Varying an antibody against 50S ribosomal protein L29

The target is 50S ribosomal protein L29: MSTIEKALEFEKTKFKSLSTSERVEISRKAKSLILELNEIYKVKKDDKIMDIMKRLTAIKRKVEKRLLGKHLLNNI

The starting antibody Fv is: VH: QVQLVQSGAEVKKPGASVKVSCKAFGYTFTDYYMHWVRQAPGQGLEWVGWIDPDDGVQNYAQKFQGRVTMTRDTSISTAYMELSRLRSDDTAVYYCARELPIGYALDIWGQGTMVTVSS VL: DIQMTQSPSSVSASVGDRVTIACRASESIDIALNWYQQRPGKAPQLLIYAAGNLQSGVPSRFSGSGSGTDFTLTINSLQPEDFATYYCQQDLSLPLTFGGGTKLEIK

In silico complex, binder last:
Amino acid sequence: MSTIEKALEFEKTKFKSLSTSERVEISRKAKSLILELNEIYKVKKDDKIMDIMKRLTAIKRKVEKRLLGKHLLNNI
Amino acid sequence: QVQLVQSGAEVKKPGASVKVSCKAFGYTFTDYYMHWVRQAPGQGLEWVGWIDPDDGVQNYAQKFQGRVTMTRDTSISTAYMELSRLRSDDTAVYYCARELPIGYALDIWGQGTMVTVSS
Amino acid sequence: DIQMTQSPSSVSASVGDRVTIACRASESIDIALNWYQQRPGKAPQLLIYAAGNLQSGVPSRFSGSGSGTDFTLTINSLQPEDFATYYCQQDLSLPLTFGGGTKLEIK
Repeated sequence: MSTIEKALEFEKTKFKSLSTSERVEISRKAKSLILELNEIYKVKKDDKIMDIMKRLTAIKRKVEKRLLGKHLLNNI
Repeated sequence: QVQLVQSGAEVKKPGASVKVSCKAFGYTFTDYYMHWVRQAPGQGLEWVGWIDPDDGVQNYAQKFQGRVTMTRDTSISTAYMELSRLRSDDTAVYYCARELPIGYALDIWGQGTMVTVSS
Repeated sequence: DIQMTQSPSSVSASVGDRVTIACRASESIDIALNWYQQRPGKAPQLLIYAAGNLQSGVPSRFSGSGSGTDFTLTINSLQPEDFATYYCQQDLSLPLTFGGGTKLEIK
């Protein structure tokens, strides 16, 4: 499966009722995909690849957010 | 020009609190996460946490959980870090730093704020 | 937490020398590794992100390499302004963690 296909499949996954360890795993997987895409972006300079990276970054940031008394990450 | 300007040095007694400010210039403050990193004298760098300036949501390193509060005022493009129940081993330079959009590399750093905790 | 180990802790070198600095992660971090330079009395400055990508404005004598757990910063033909402390940092996951630093001193 290509890096782009892996990233798009990851992006479509609904992340519900996440444990702390699940949030860490999702965050690390998002980062790994961003790094793989960046290697392609450096060569192609394709805006569609940059857009995917930005969306994965948003997912990573959401799973890493912490809100006192709230389960914000359950809505990713 | 993009820069981060921090508040001046502080001298505190054990048990007190300190609040350090970090004002952003030359970019859209709410578009980038702000991190705080500290460095004890003669020591390395230690991550304290980050805040999303857009919504105020944060993540703190476990050792600071319960003692640190990160806030911001978007009307003046300023981030704050407050550390309570200070101990002598909290003596350090505290930096604010902006992250790159696609990773947690810290591309712009403030000049640092020395906080000295002594009895 | 992912621990970062730098070696050596200090190195003496002369202007014009080639220097390599090593950084090891306690588990694989892919290429999620950044390098910072800190001159005495100054804030750190980003040199390299994602293991080998030079930050804008950084001289080409700096280069980074590695993936997984073992990483290297190389400085070719040292200049007087390169005498500083260098830190590696992983950004695969929170908490962000830094190496202990490598102090590069003039011989």

All structures and effects on binding described here are computed, not measured.

The first mutant is H:V57A + L:L92Y (H: and L: mark the antibody's heavy and light chains, each numbered sequentially). H:V57 in CDR-H2 rests against target K65, while L:L92 in CDR-L3 touches target R28 and K31 and hydrogen-bonds through its backbone to target K60. The mutant is predicted to be affinity-enhancing. H:A57 still meets target K65, L:Y92 keeps only the contact with target R28, and L:D30 now touches target L35. An aromatic ring may suit arginine's flat end better than leucine does, but neither mutation can be credited alone. Both are carried forward.

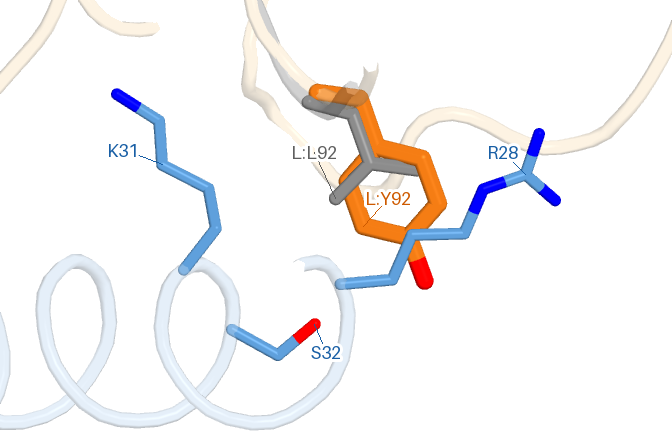
L:L92Y is shown with target R28, K31 and S32, with the old side chain gray, the new one orange and target residues blue. Here and below, any dashes link polar atoms that lie close in one sampled model; the text goes by what most predictions agree on, which may be fewer bonds.

L:E27K reverses the charge of a CDR-L1 glutamate that forms a salt bridge with target R28. The modelled interaction loses a great deal of strength against the best design so far. The antibody cannot be placed reliably, so its new contacts are unknown. Lysine probably turns attraction to the arginine into repulsion, and L:E27 stays.

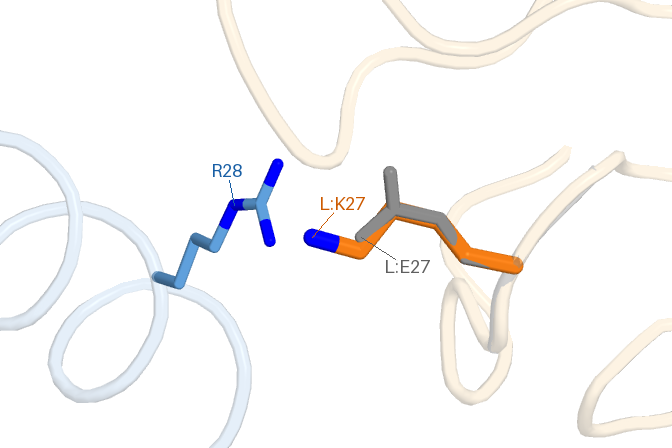
L:E27K is overlaid on the earlier pose beside target R28.

H:Y33S + L:Y92L shrinks a CDR-H1 tyrosine lying against target R61 and restores leucine where L:Y92 meets target R28. There is reason to expect that this makes binding weaker. H:S33 only grazes target R61, while L:L92 recovers its original contacts. Losing either ring from beside an arginine could explain the decline, and both tyrosines are kept.

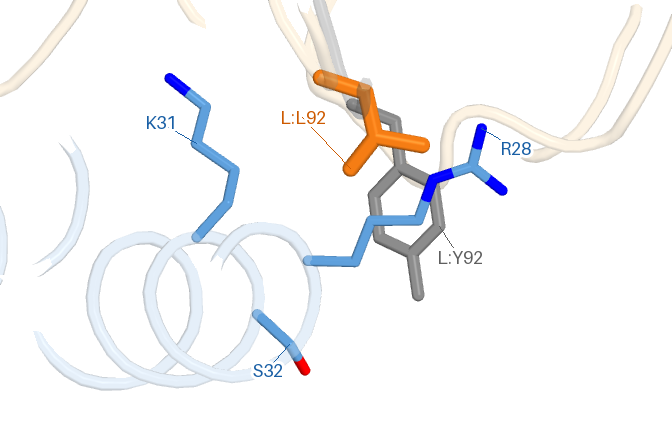
L:Y92L is shown with target R28, K31 and S32.

L:A32G removes a CDR-L1 methyl group that sits against target K31. The predicted effect on binding is strongly negative, and no dependable pose emerges. Glycine may leave a gap or make the loop too flexible, so alanine remains.

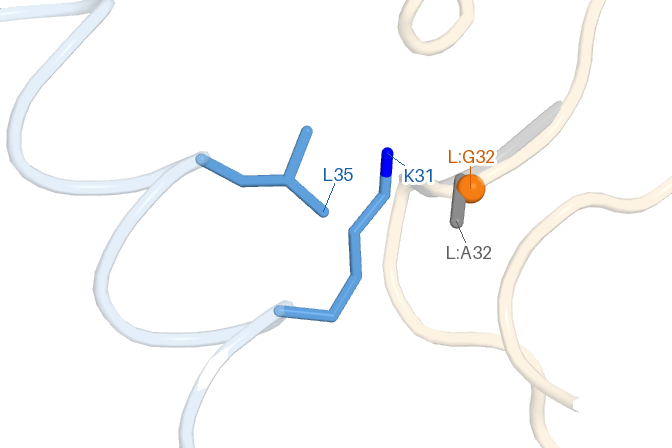
L:A32G is overlaid on the earlier pose near target K31 and L35.

L:A32K + L:Y92F puts lysine in place of that alanine beside target K31 and removes the hydroxyl from the tyrosine touching target R28. What this produces in the prediction is much weaker binding, with no trustworthy placement. A long, positive side chain could crowd and repel the target lysine, although the phenylalanine may share the blame. Neither mutation is kept.

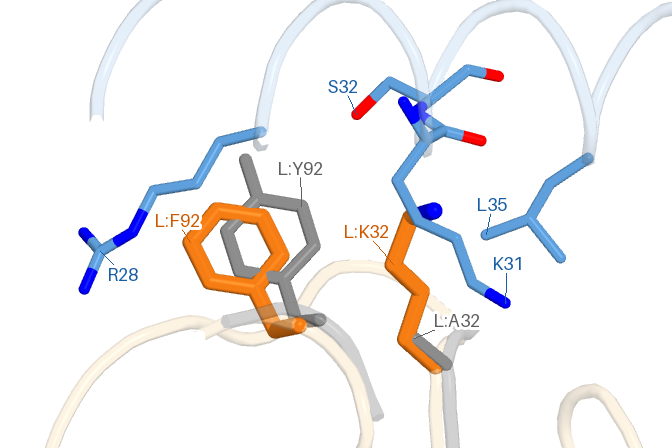
L:A32K + L:Y92F is overlaid on the earlier pose with target R28, K31, S32 and L35.

H:D52A + L:D30G removes two aspartates. H:D52 in CDR-H2 forms a salt bridge with target K65, and L:D30 in CDR-L1 hydrogen-bonds to target S32 and touches target L35. Think of this pair as roughly neutral for predicted binding. H:A52 scarcely reaches the lysine, and L:G30 makes no lasting contact. Nearby H:D55, which also pairs with target K65, may cushion the loss. The best design so far is unchanged.

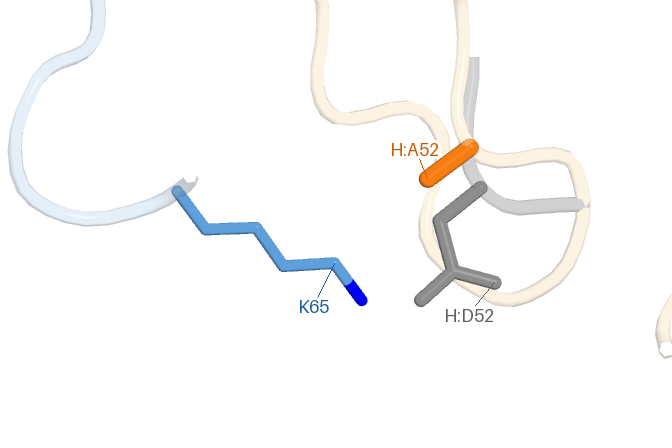
H:D52A is shown beside target K65.

H:G103F adds an aromatic side chain in CDR-H3, where glycine only brushes target K31. The mutant is predicted to be strongly affinity-enhancing. H:F103 lies against target N38, while H:Y104 gains contact with target R61 and L:Y92 gains a hydrogen bond to target S32. The ring probably fills unused space and helps the neighbouring residues settle. This becomes the best design so far.

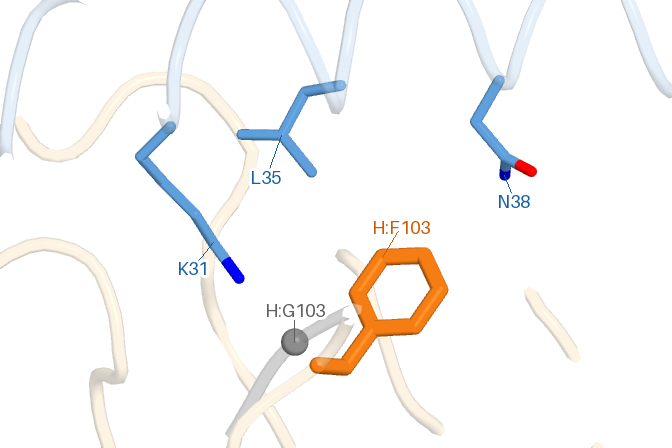
H:G103F is shown with target K31, L35 and N38.

H:Y33T + L:A32D replaces the tyrosine against target R61 and the alanine that now lightly touches target K31 and L35. The computed interaction loses much of its strength, and no reliable pose is found. Aspartate might seem a good partner for lysine, but there may be too little room for it, and threonine cannot offer the arginine a ring. The two effects cannot be separated, and both mutations are dropped.

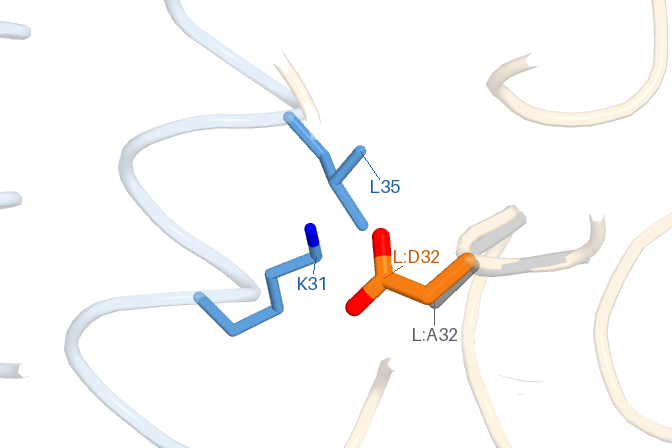
L:A32D is overlaid on the earlier pose near target K31 and L35.

L:S93G removes a CDR-L3 side chain that touches and hydrogen-bonds to target R28. There is reason to expect weaker binding. Glycine holds no steady contact, and H:Y104 loses its contact with target R61. The serine hydroxyl probably helps position target R28, so L:S93 stays.

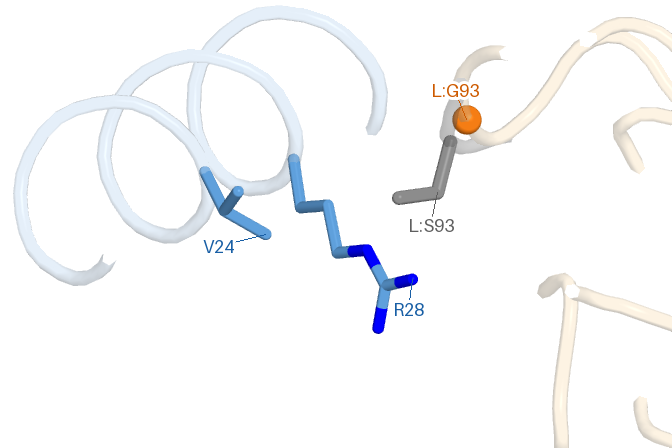
L:S93G is shown with target V24 and R28.

H:Y33F + H:Y104L alters two tyrosines that touch target R61. H:Y104, in CDR-H3, also lies against target E64 and hydrogen-bonds to it. The predicted effect on binding is about neutral. H:F33 keeps the arginine contact, H:L104 meets target K60 instead of the former partners, and H:I102 loses touch with target M50. Neither hydroxyl appears essential in this combination, but the pair is not carried forward.

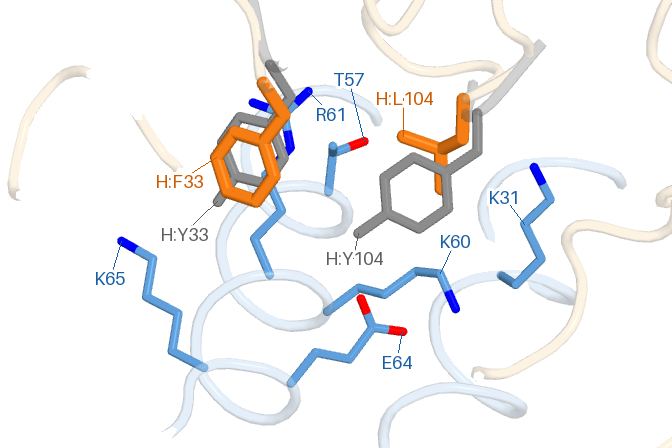
H:Y33F + H:Y104L is shown with target K31, T57, K60, R61, E64 and K65.

L:Y92E substitutes an acid for the tyrosine that now rests on target R28 and K31 and hydrogen-bonds to target S32. What it produces in the model is far weaker binding. L:E92 and L:D30 form salt bridges with target K31, and the pose shifts. H:F103 gains contact with target I34, and H:Y104 hydrogen-bonds to target K60. However, L:E27 loses its salt bridge with target R28, and H:W50 and H:N59 lose their contacts with target E64. The new charge pairs apparently cannot repay the loss of the ring and the established contacts, so tyrosine stays.

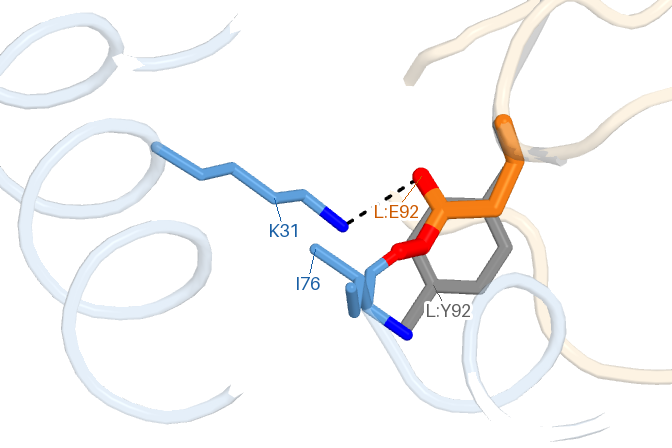
L:Y92E is shown with target K31 and I76, with the earlier antibody overlaid on the mutant's pose.

L:I31R replaces a CDR-L1 isoleucine that leans on target L35. Think of it as leaving predicted binding about the same. The arginine lies against target E39 and forms a salt bridge with it, which plausibly just offsets the lost hydrophobic contact. The best design so far keeps isoleucine.

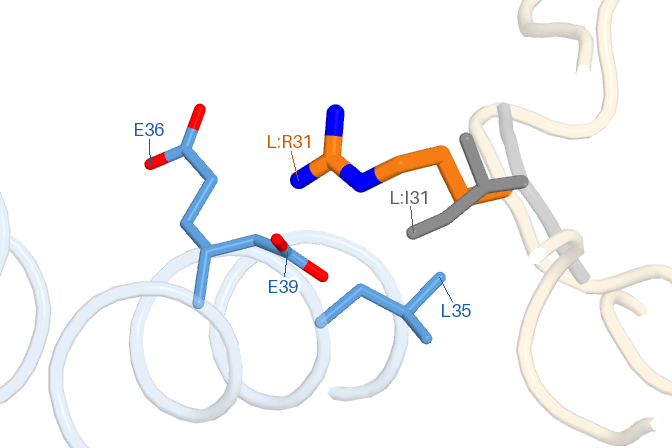
L:I31R is shown with target L35, E36 and E39.

L:D30E + L:D91G lengthens the aspartate touching target L35 and removes the CDR-L3 aspartate that forms a salt bridge with target K31. The mutant is predicted to be sharply affinity-lowering. L:E30 takes over the salt bridge, L:G91 has no stable contact, and the antibody sits in a different pose. This suggests that the position of the charge matters, though glycine could also loosen the loop. Neither mutation is kept.

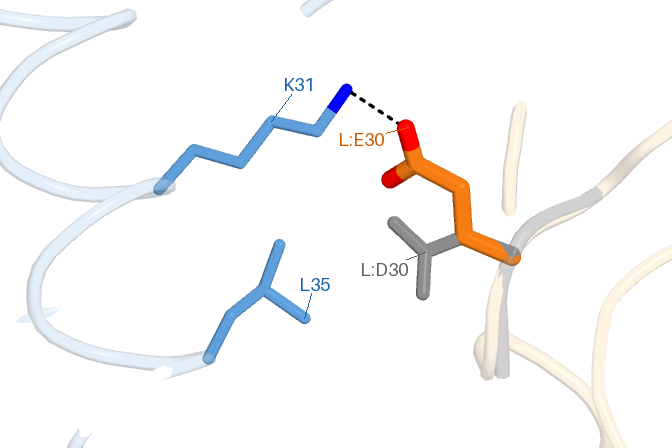
L:D30E is shown with target K31 and L35, with the earlier antibody overlaid on the mutant's pose.

H:Y33F + L:L94F puts phenylalanine in place of both the tyrosine against target R61 and a CDR-L3 leucine against target E64. The modelled interaction falls far below the strength of the best design so far, and its pose is uncertain. Because H:Y33F is tolerated alongside H:Y104L, crowding by L:F94 is the likelier cause, although it is not tested alone. The pair is set aside.

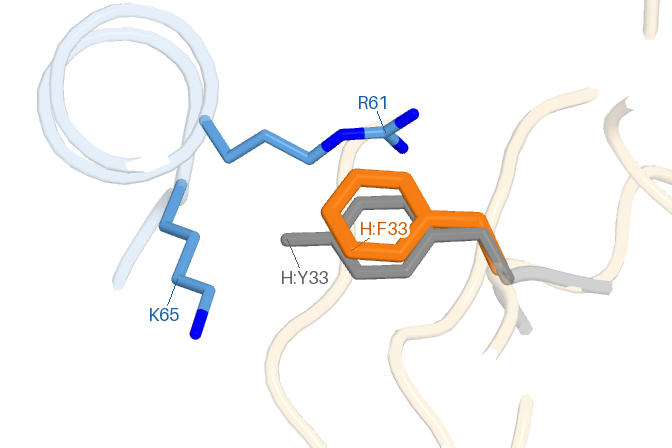
H:Y33F is overlaid on the earlier pose near target R61 and K65.

H:E99M removes the charge of a CDR-H3 glutamate that forms a salt bridge with target R61. The expected effect on binding is strongly negative, and the complex cannot be modelled with confidence. Methionine has similar reach but cannot balance the arginine's charge, which probably explains the loss. H:E99 stays.

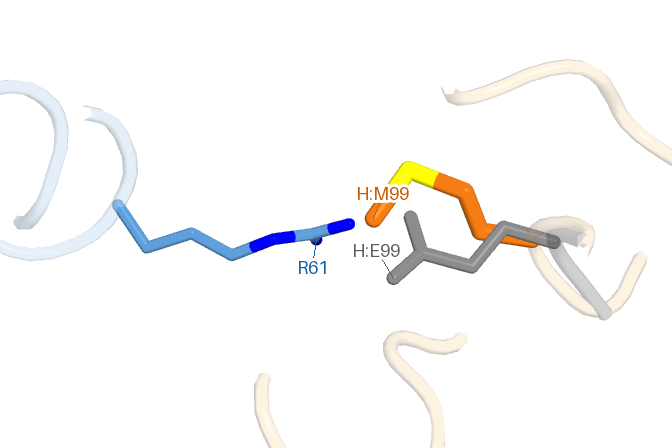
H:E99M is overlaid on the earlier pose beside target R61.

The best design overall is H:V57A + H:G103F + L:L92Y, which has a confidently modelled interface and is predicted to bind far better than the start. Its sequence is: VH: QVQLVQSGAEVKKPGASVKVSCKAFGYTFTDYYMHWVRQAPGQGLEWVGWIDPDDGAQNYAQKFQGRVTMTRDTSISTAYMELSRLRSDDTAVYYCARELPIFYALDIWGQGTMVTVSS VL: DIQMTQSPSSVSASVGDRVTIACRASESIDIALNWYQQRPGKAPQLLIYAAGNLQSGVPSRFSGSGSGTDFTLTINSLQPEDFATYYCQQDYSLPLTFGGGTKLEIK

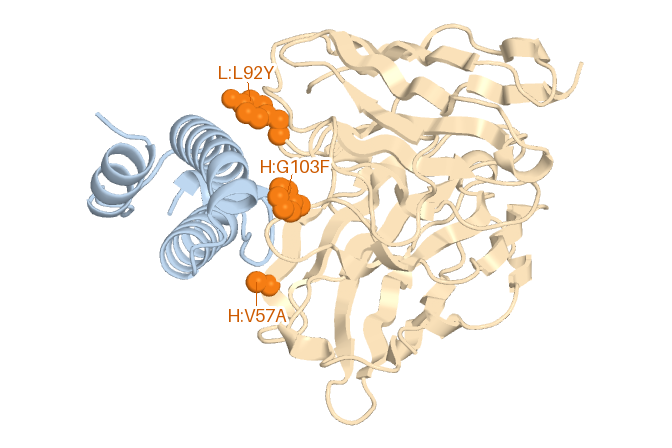
The whole final complex shows the target in pale blue, the antibody in pale orange and the side chains that differ from the start as orange spheres.

Against this helical surface rich in lysine and arginine, the predictions favor precisely placed acids: L:E27 facing target R28, H:E99 facing target R61 and, on the evidence of a paired mutation, L:D91 facing target K31. They also favor aromatic rings, most clearly H:F103 against target N38, along with L:Y92 against target R28 and K31, and probably tyrosine or phenylalanine at H:33. Alanine suits L:32 and serine suits L:93, while leucine is the safer choice at L:94.

There appears to be more freedom at L:31 and, in the combinations tried, at H:52, H:57, H:104 and L:30. The predictions argue against removing or reversing the key acids, cutting L:A32 or L:S93 back to glycine and, less certainly, adding charge or bulk at L:32. They also disfavor trading established contacts for a new salt bridge that comes with a shifted pose.